# Side-chain recognition between a minibinder and a NusG domain-containing protein

The target was a NusG domain-containing protein from Oscillospiraceae, possibly a single domain of it. Its site combined helical, strand and loop segments, and faced helices 2 and 3 of a 92-residue minibinder.

Target sequence: MAKVYQDGSCLHSVDLSQVTEPYDLPIKSGDKNNTLRVEAGRLRMVSANCPDQTCVHMGWSTGQPIICLPHKLVIEFTDAGTDALAG

Starting binder sequence: MSKEEMERMVERILAKPKLSEKDLDMFANHMVPLMHAKGLSKKDIREMIRMMLDLADDFEKYGDRKMEKLKRRFRRIYEKFMRKIKEKEAAS

A model of the two together, with the target as the first chain:
Amino acid sequence: MAKVYQDGSCLHSVDLSQVTEPYDLPIKSGDKNNTLRVEAGRLRMVSANCPDQTCVHMGWSTGQPIICLPHKLVIEFTDAGTDALAG
Amino acid sequence: MSKEEMERMVERILAKPKLSEKDLDMFANHMVPLMHAKGLSKKDIREMIRMMLDLADDFEKYGDRKMEKLKRRFRRIYEKFMRKIKEKEAAS
């Protein structure tokens, strides 16, 4: 399960185990734009209109959080079959 | 990114007279994978992220008025979690 937060509010919850076809997930807030690409078991930031593009350059994540700090955007991961202890 | 590369990045960031939002974003995006790779808990990683989000809010709100205090908070965040990384390595 991947959860997308912006400004402290959860905007999306994605069950990566149920994703069969890759798709893009746009996240817009005023003039701030981010696009995630979602695949089975992984996702990445594919575009952002922030100045340094660090989150885009970090590539795919299968469990590590992704951050766009200028947009206050955080993607966190939880395991569907295990509580927080197992990670 | 290695611990040594992270240390050099933070040194460059703190050598500047002012923090920038780009530098804070760069730090967070490299520090989180390092913490994850070293086996720190999701709770520790979430705590670091929350502290960085709070710092970014205050940076946007106060900027130059509290720049010295903001740099001190950033250094404190970095030192706290780098110490946890080193403790995790020593415990293995």

The target offered a largely nonpolar surface of M58, P65, I67, L69, P70 and V74, together with the charges of D52, K72 and E76. All structures and changes in binding described here were computed, not measured. Each variant was made from the working design, the best binder up to that point.

## 1. E21K+K22V

In binder helix 2, E21 rested against target P70, and K22 against target P51 and D52. The E21K+K22V variant was predicted to bind much like the starting design. K21 made no lasting contact and V22 touched only target D52, suggesting that the lost contacts mattered little.

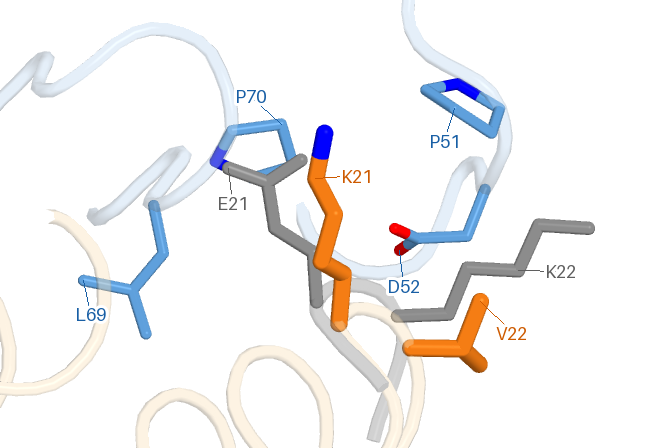
E21K+K22V near target P51, D52, L69 and P70, with old side chains gray, new ones orange and target residues blue. Throughout, dashed lines are the polar contacts of just the one model drawn; the text counts only contacts that most of the models share.

## 2. H36Q

Farther along helix 2, binder H36 lay against target Q64. In the modelled complex, H36Q was an affinity-neutral change. Glutamine kept that contact, which apparently did not require a ring.

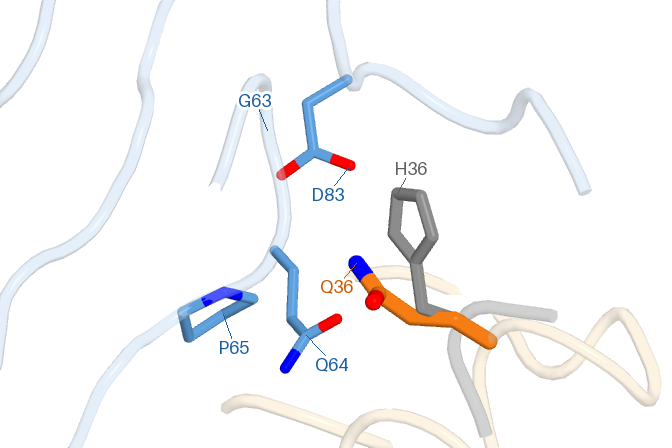
H36Q beside target G63, Q64 and P65.

## 3. K42Y+D57M

In binder helix 3, K42 hydrogen-bonded to the backbone of target F77, and D57 formed a salt bridge with target K72. Carrying K42Y+D57M, the binder was expected to bind more weakly than the working design. Y42 lay against target G63 and Q64, and M57 against target K72. Trading polar bonds for packing was the likely cost, though neither substitution was tested alone.

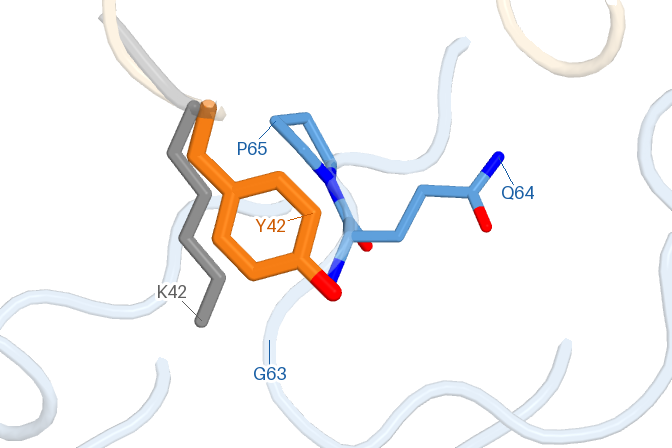
K42Y near target G63, Q64 and P65, with the old binder laid onto the new pose.

## 4. D25H

Binder D25, in helix 2, touched target L69 and P70 and hydrogen-bonded to the L69 backbone, but sat near the like charge of target D52. The D25H variant's affinity was estimated to be close to that of the working design. Histidine bonded to target D52 and the I67 backbone, and also met target C55 and C68. These seemingly favorable contacts did not explain the unchanged result.

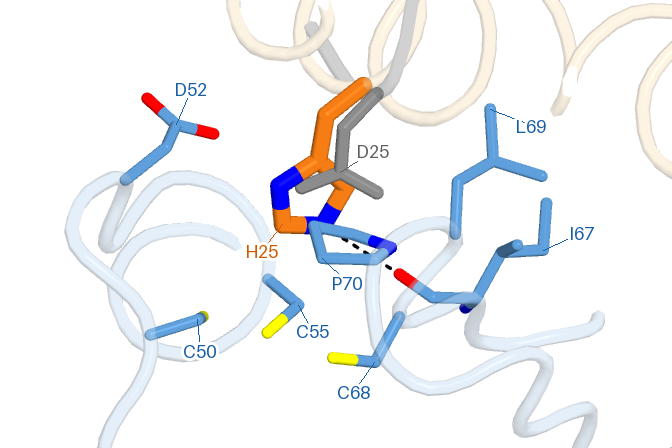
D25H among target D52, C55, I67, C68, L69 and P70.

## 5. E21D+K22L

Binder E21 touched target P70, while K22 met target P51 and D52. The E21D+K22L variant was about equal to the working design in predicted binding. The shorter D21 only grazed target P70, and leucine kept both of lysine's partners, suggesting that position 22 did not need a charge.

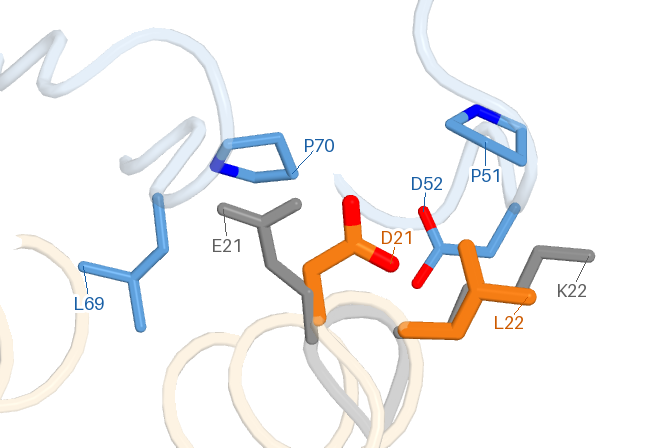
E21D+K22L near target P51, D52, L69 and P70.

## 6. D25H+V32A

In binder helix 2, D25 lay near target D52, L69 and P70, and V32 touched target P65. For the complex, D25H+V32A was computed to be affinity-enhancing, and it replaced the start as the working design. H25 again bonded to target D52 and the I67 backbone, A32 still reached target P65, and binder M26 and N29 gained contact with target T54 and M58, respectively. Since D25H alone was neutral, alanine made the difference, at least alongside histidine, perhaps by letting the helix settle closer.

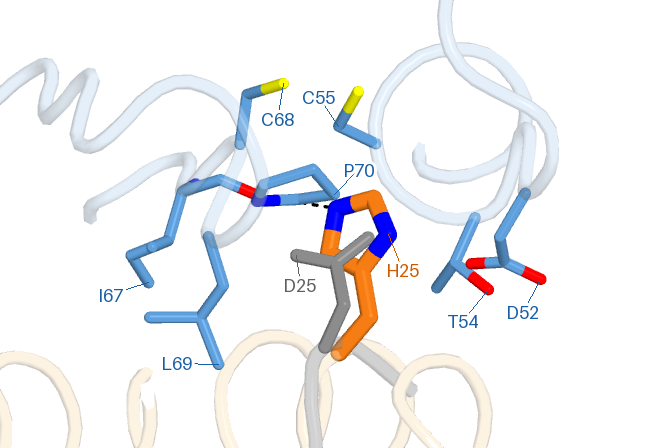
D25H amid target D52, T54, C55, I67, C68, L69 and P70.

## 7. E21M

Binder E21 leaned on target P70. With E21M, the binder was expected to bind about as well as the working design. Methionine kept the same contact, so a more hydrophobic side chain seemed to add little.

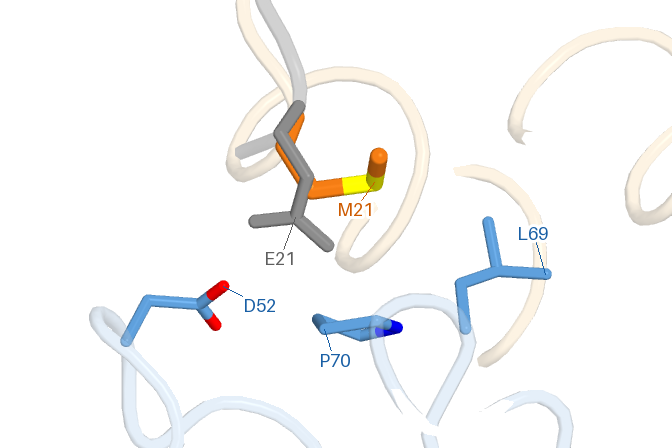
E21M near target D52, L69 and P70.

## 8. N29F+A32V

In binder helix 2, N29 touched target T54, M58 and I67 and hydrogen-bonded to the I67 backbone, while A32 met target P65. The estimated affinity of N29F+A32V was far below that of the working design. F29 lost both interactions with target I67, which V32 now touched, and binder H30 and K42 lost contacts too. The missing bond, the added bulk or both could have been responsible.

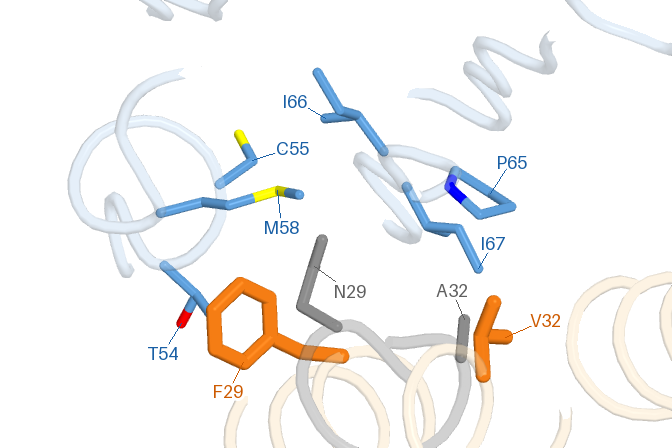
N29F+A32V facing target T54, C55, M58, P65, I66 and I67.

## 9. K22H+D57N

Binder K22 touched target D52, and binder D57 was salt-bridged to target K72. The K22H+D57N variant was predicted to bind much as the working design did. H22 hydrogen-bonded to target D52, while N57 only brushed target K72. Either the bridge was dispensable or the gains, including a bond from binder H25 to the target L69 backbone, offset its loss.

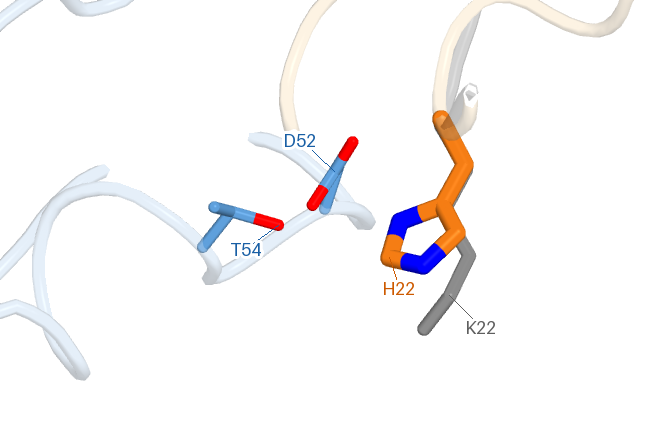
K22H beside target D52 and T54.

## 10. H36F+R50Y

Binder H36 lay on target G63 and Q64, whereas R50, in helix 3, had no regular target partner. In the modelled complex, H36F+R50Y left affinity about the same. F36 kept histidine's contacts, and Y50 skimmed target Y5, V74 and E76, probably too lightly to matter.

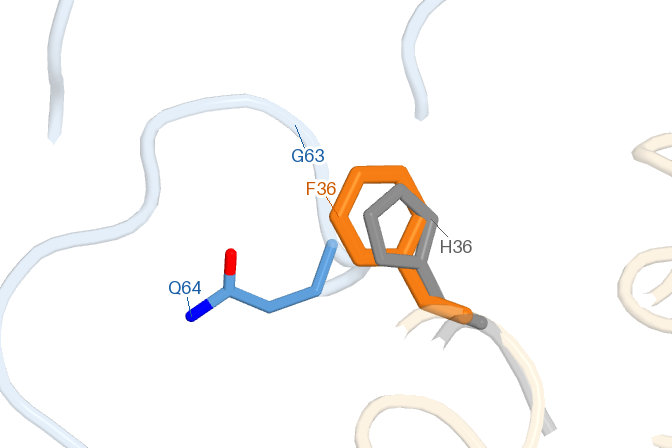
H36F beside target G63 and Q64.

## 11. H36F+R50K

Binder H36 again began against target G63 and Q64, with binder R50 unengaged. Carrying H36F+R50K, the binder was expected to roughly match the working design in affinity. F36 retained both contacts and K50 found no stable partner, suggesting that both positions were tolerant.

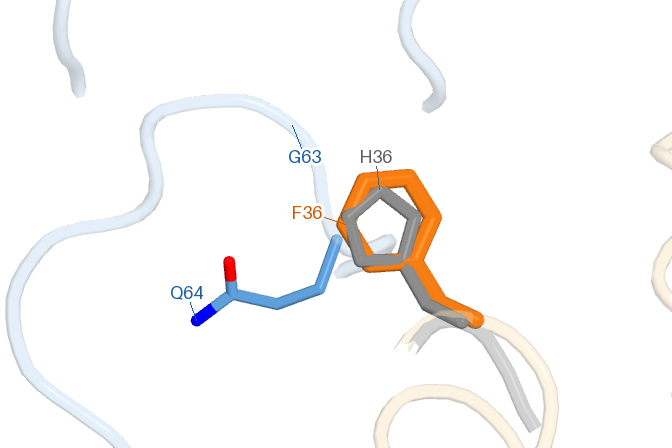
H36F with target G63 and Q64.

## 12. H25R+A32M

Binder H25 hydrogen-bonded to target D52 and the I67 backbone, and A32 sat against target P65. The H25R+A32M variant's affinity was estimated to be far lower than the working design's. Neither new side chain could be placed reliably, so contacts offered no explanation. Crowding by the longer side chains was one possibility.

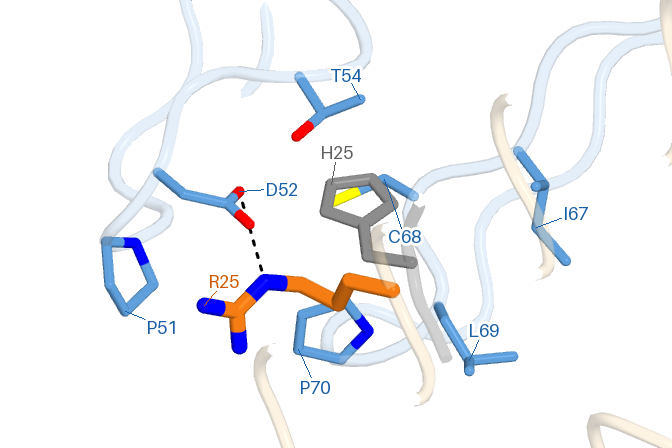
H25R near target D52, T54, I67, C68, L69 and P70.

## 13. P33R

Binder P33, within helix 2, touched target Q64. The P33R variant was predicted to be a far stronger binder than the working design, and took its place. Arginine lay against target M58 and hydrogen-bonded to its backbone, while binder K42 exchanged its bond to target F77 for a salt bridge with target D79. Binder H25 also bonded to the target L69 backbone. Proline lacks the amide hydrogen that a regular helix uses, so its removal may have helped alongside arginine's reach.

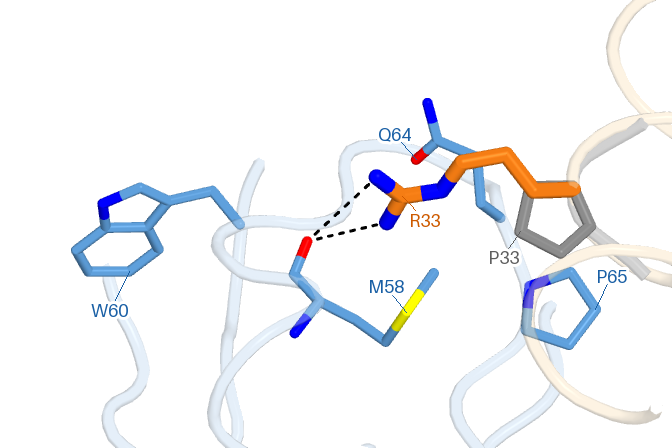
P33R among target M58, W60, Q64 and P65.

## 14. E21H+M26Y

In binder helix 2, E21 touched target P70 near the like-charged target D52, and M26 met target T54. For the complex, E21H+M26Y was computed to be affinity-neutral. H21 grazed target D52 and Y26 kept the T54 contact, suggesting that any repulsion at position 21 was minor.

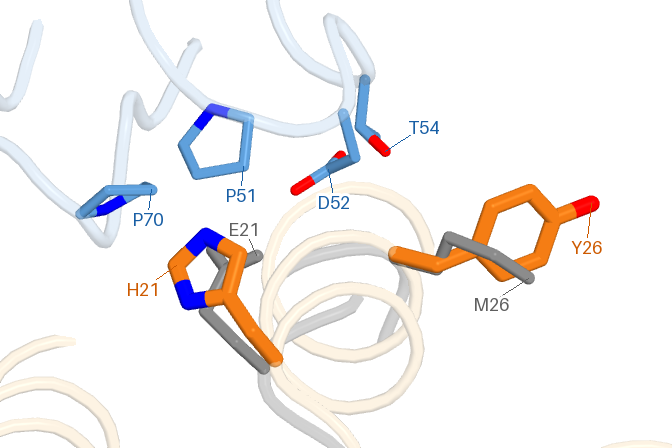
E21H+M26Y near target P51, D52, T54 and P70.

## 15. N29H

Binder N29 fitted against target T54, M58 and I67, bonding to the I67 backbone. With N29H, the binder was expected to bind far more weakly than the working design. Histidine kept that bond and added contacts with target C55 and I66, but binder H25 lost its bond to target L69, and binder K42 its bridge to target D79. The larger ring probably disturbed the fit elsewhere.

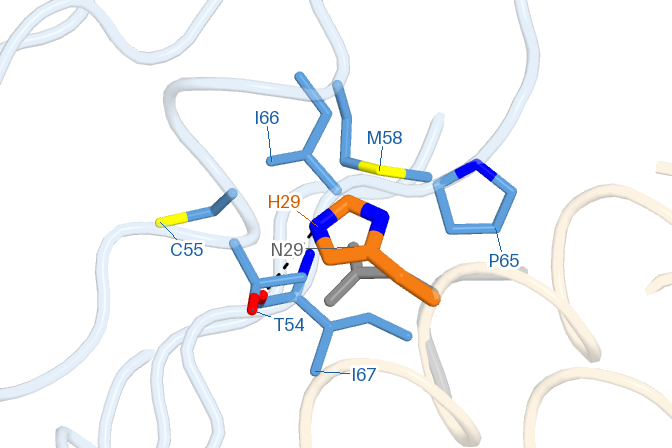
N29H facing target T54, C55, M58, I66 and I67.

## 16. N29F

Phenylalanine replaced the same binder asparagine, the hydrogen-bond partner of target I67. The N29F variant's estimated affinity was far below that of the working design. F29 touched the same residues as H29 had, without the bond, and binder H25 and R33 lost their bonds to the target L69 and M58 backbones. Because histidine had fared poorly even with the bond intact, bulk was the likelier common cause.

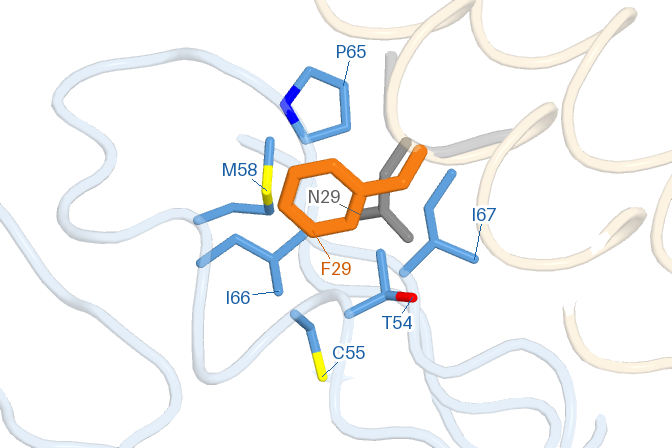
N29F facing target T54, C55, M58, I66 and I67.

## 17. L53Q+A56I

In binder helix 3, L53 and A56 both met target L69, and L53 also touched target K72. In the modelled complex, L53Q+A56I was a strongly affinity-reducing change. Both new side chains made only glancing contact, and binder I49 parted from target P65. Polar glutamine may have suited this nonpolar patch poorly, or branched isoleucine may have lacked room; the pair did not separate these effects.

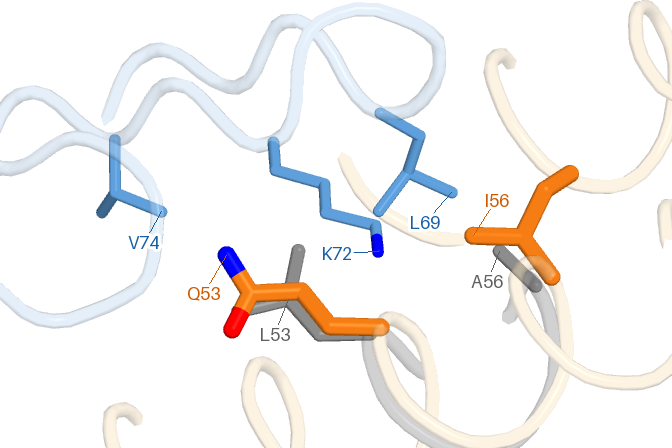
L53Q+A56I near target L69, K72 and V74.

## 18. A32V+H36F

Binder A32 touched target P65, while H36 lay on target G63 and Q64 and bonded to the G63 backbone. The A32V+H36F variant was predicted to be a weaker binder than the working design. V32 additionally reached target I67, F36 could not make the bond, and binder H25 lost its bond to target L69. Variants 6, 10 and 11 pointed toward valine's bulk, although the H36 bond may have mattered in this background.

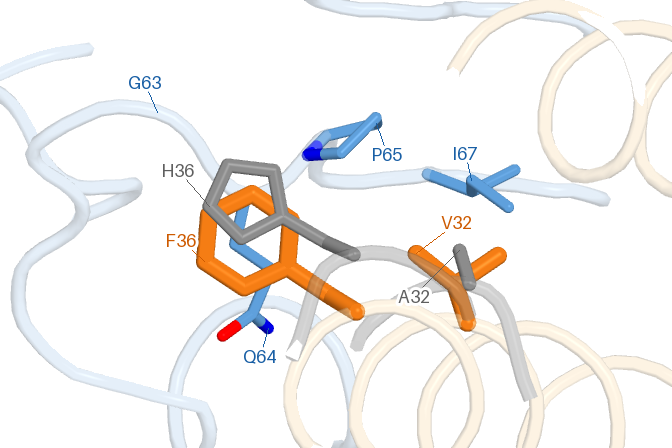
A32V+H36F beside target G63, Q64, P65 and I67.

## 19. A28F+M52L

Binder A28, in helix 2, brushed target I67 and L69, and M52, in helix 3, just reached target L69. Carrying A28F+M52L, the binder was expected to bind more weakly than the working design. F28 settled against target I67 and L69, but L52 made no lasting contact, binder I49 lost target I67, and binder L53 lost target L69 and K72. The ring may have gained its place at the expense of helix 3.

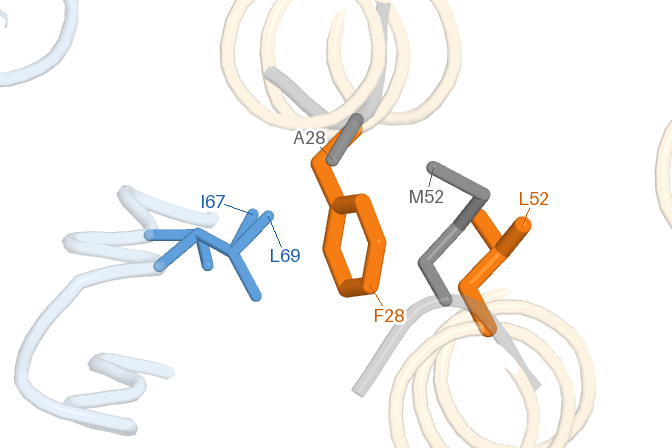
A28F+M52L near target I67 and L69.

## What the target wants from a binder

The best design overall was variant 13, carrying D25H+V32A+P33R. It was predicted to bind far more strongly than the start, and its interface was modelled with confidence.

Final binder sequence: MSKEEMERMVERILAKPKLSEKDLHMFANHMARLMHAKGLSKKDIREMIRMMLDLADDFEKYGDRKMEKLKRRFRRIYEKFMRKIKEKEAAS

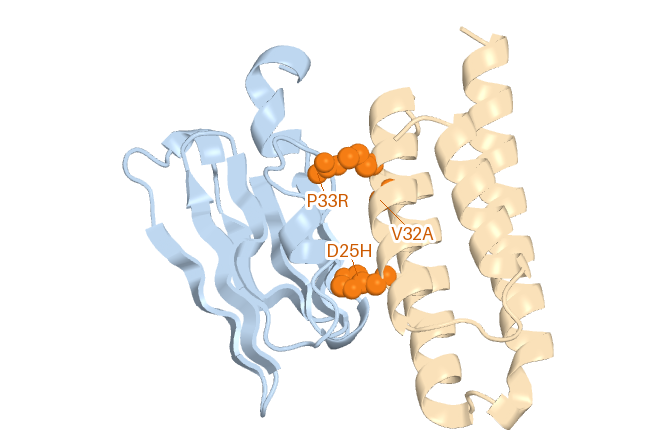
The final complex, with the target pale blue, the binder pale orange and the side chains of D25H+V32A+P33R as orange spheres.

The predictions favored a closely fitting helix 2 that hydrogen-bonded to the target's backbone. Binder position 29 preferred compact asparagine against target I67, position 32 small alanine against target P65, and position 33 arginine, rather than proline, reaching target M58. Histidine at 25 bonded to target D52 and the backbone, although it brought no predicted gain alone.

On helix 3, the favored binder kept nonpolar I49, L53 and A56 over the patch formed by target P65, I67, L69 and V74. Complementary charges accompanied them: binder K42 with target D79, R46 with target E76, and D57 and E60 with target K72. None of these was tested singly.

Binder positions 21, 22, 26 and 50 tolerated the substitutions tried. The predictions argued against rings at 29, against removing the charges at 42 and 57 together, and, on the evidence of paired substitutions, against a polar residue at 53 or added bulk at 28, 32 and 56. They favored preserving the fit of both helices over adding contacts with one large side chain.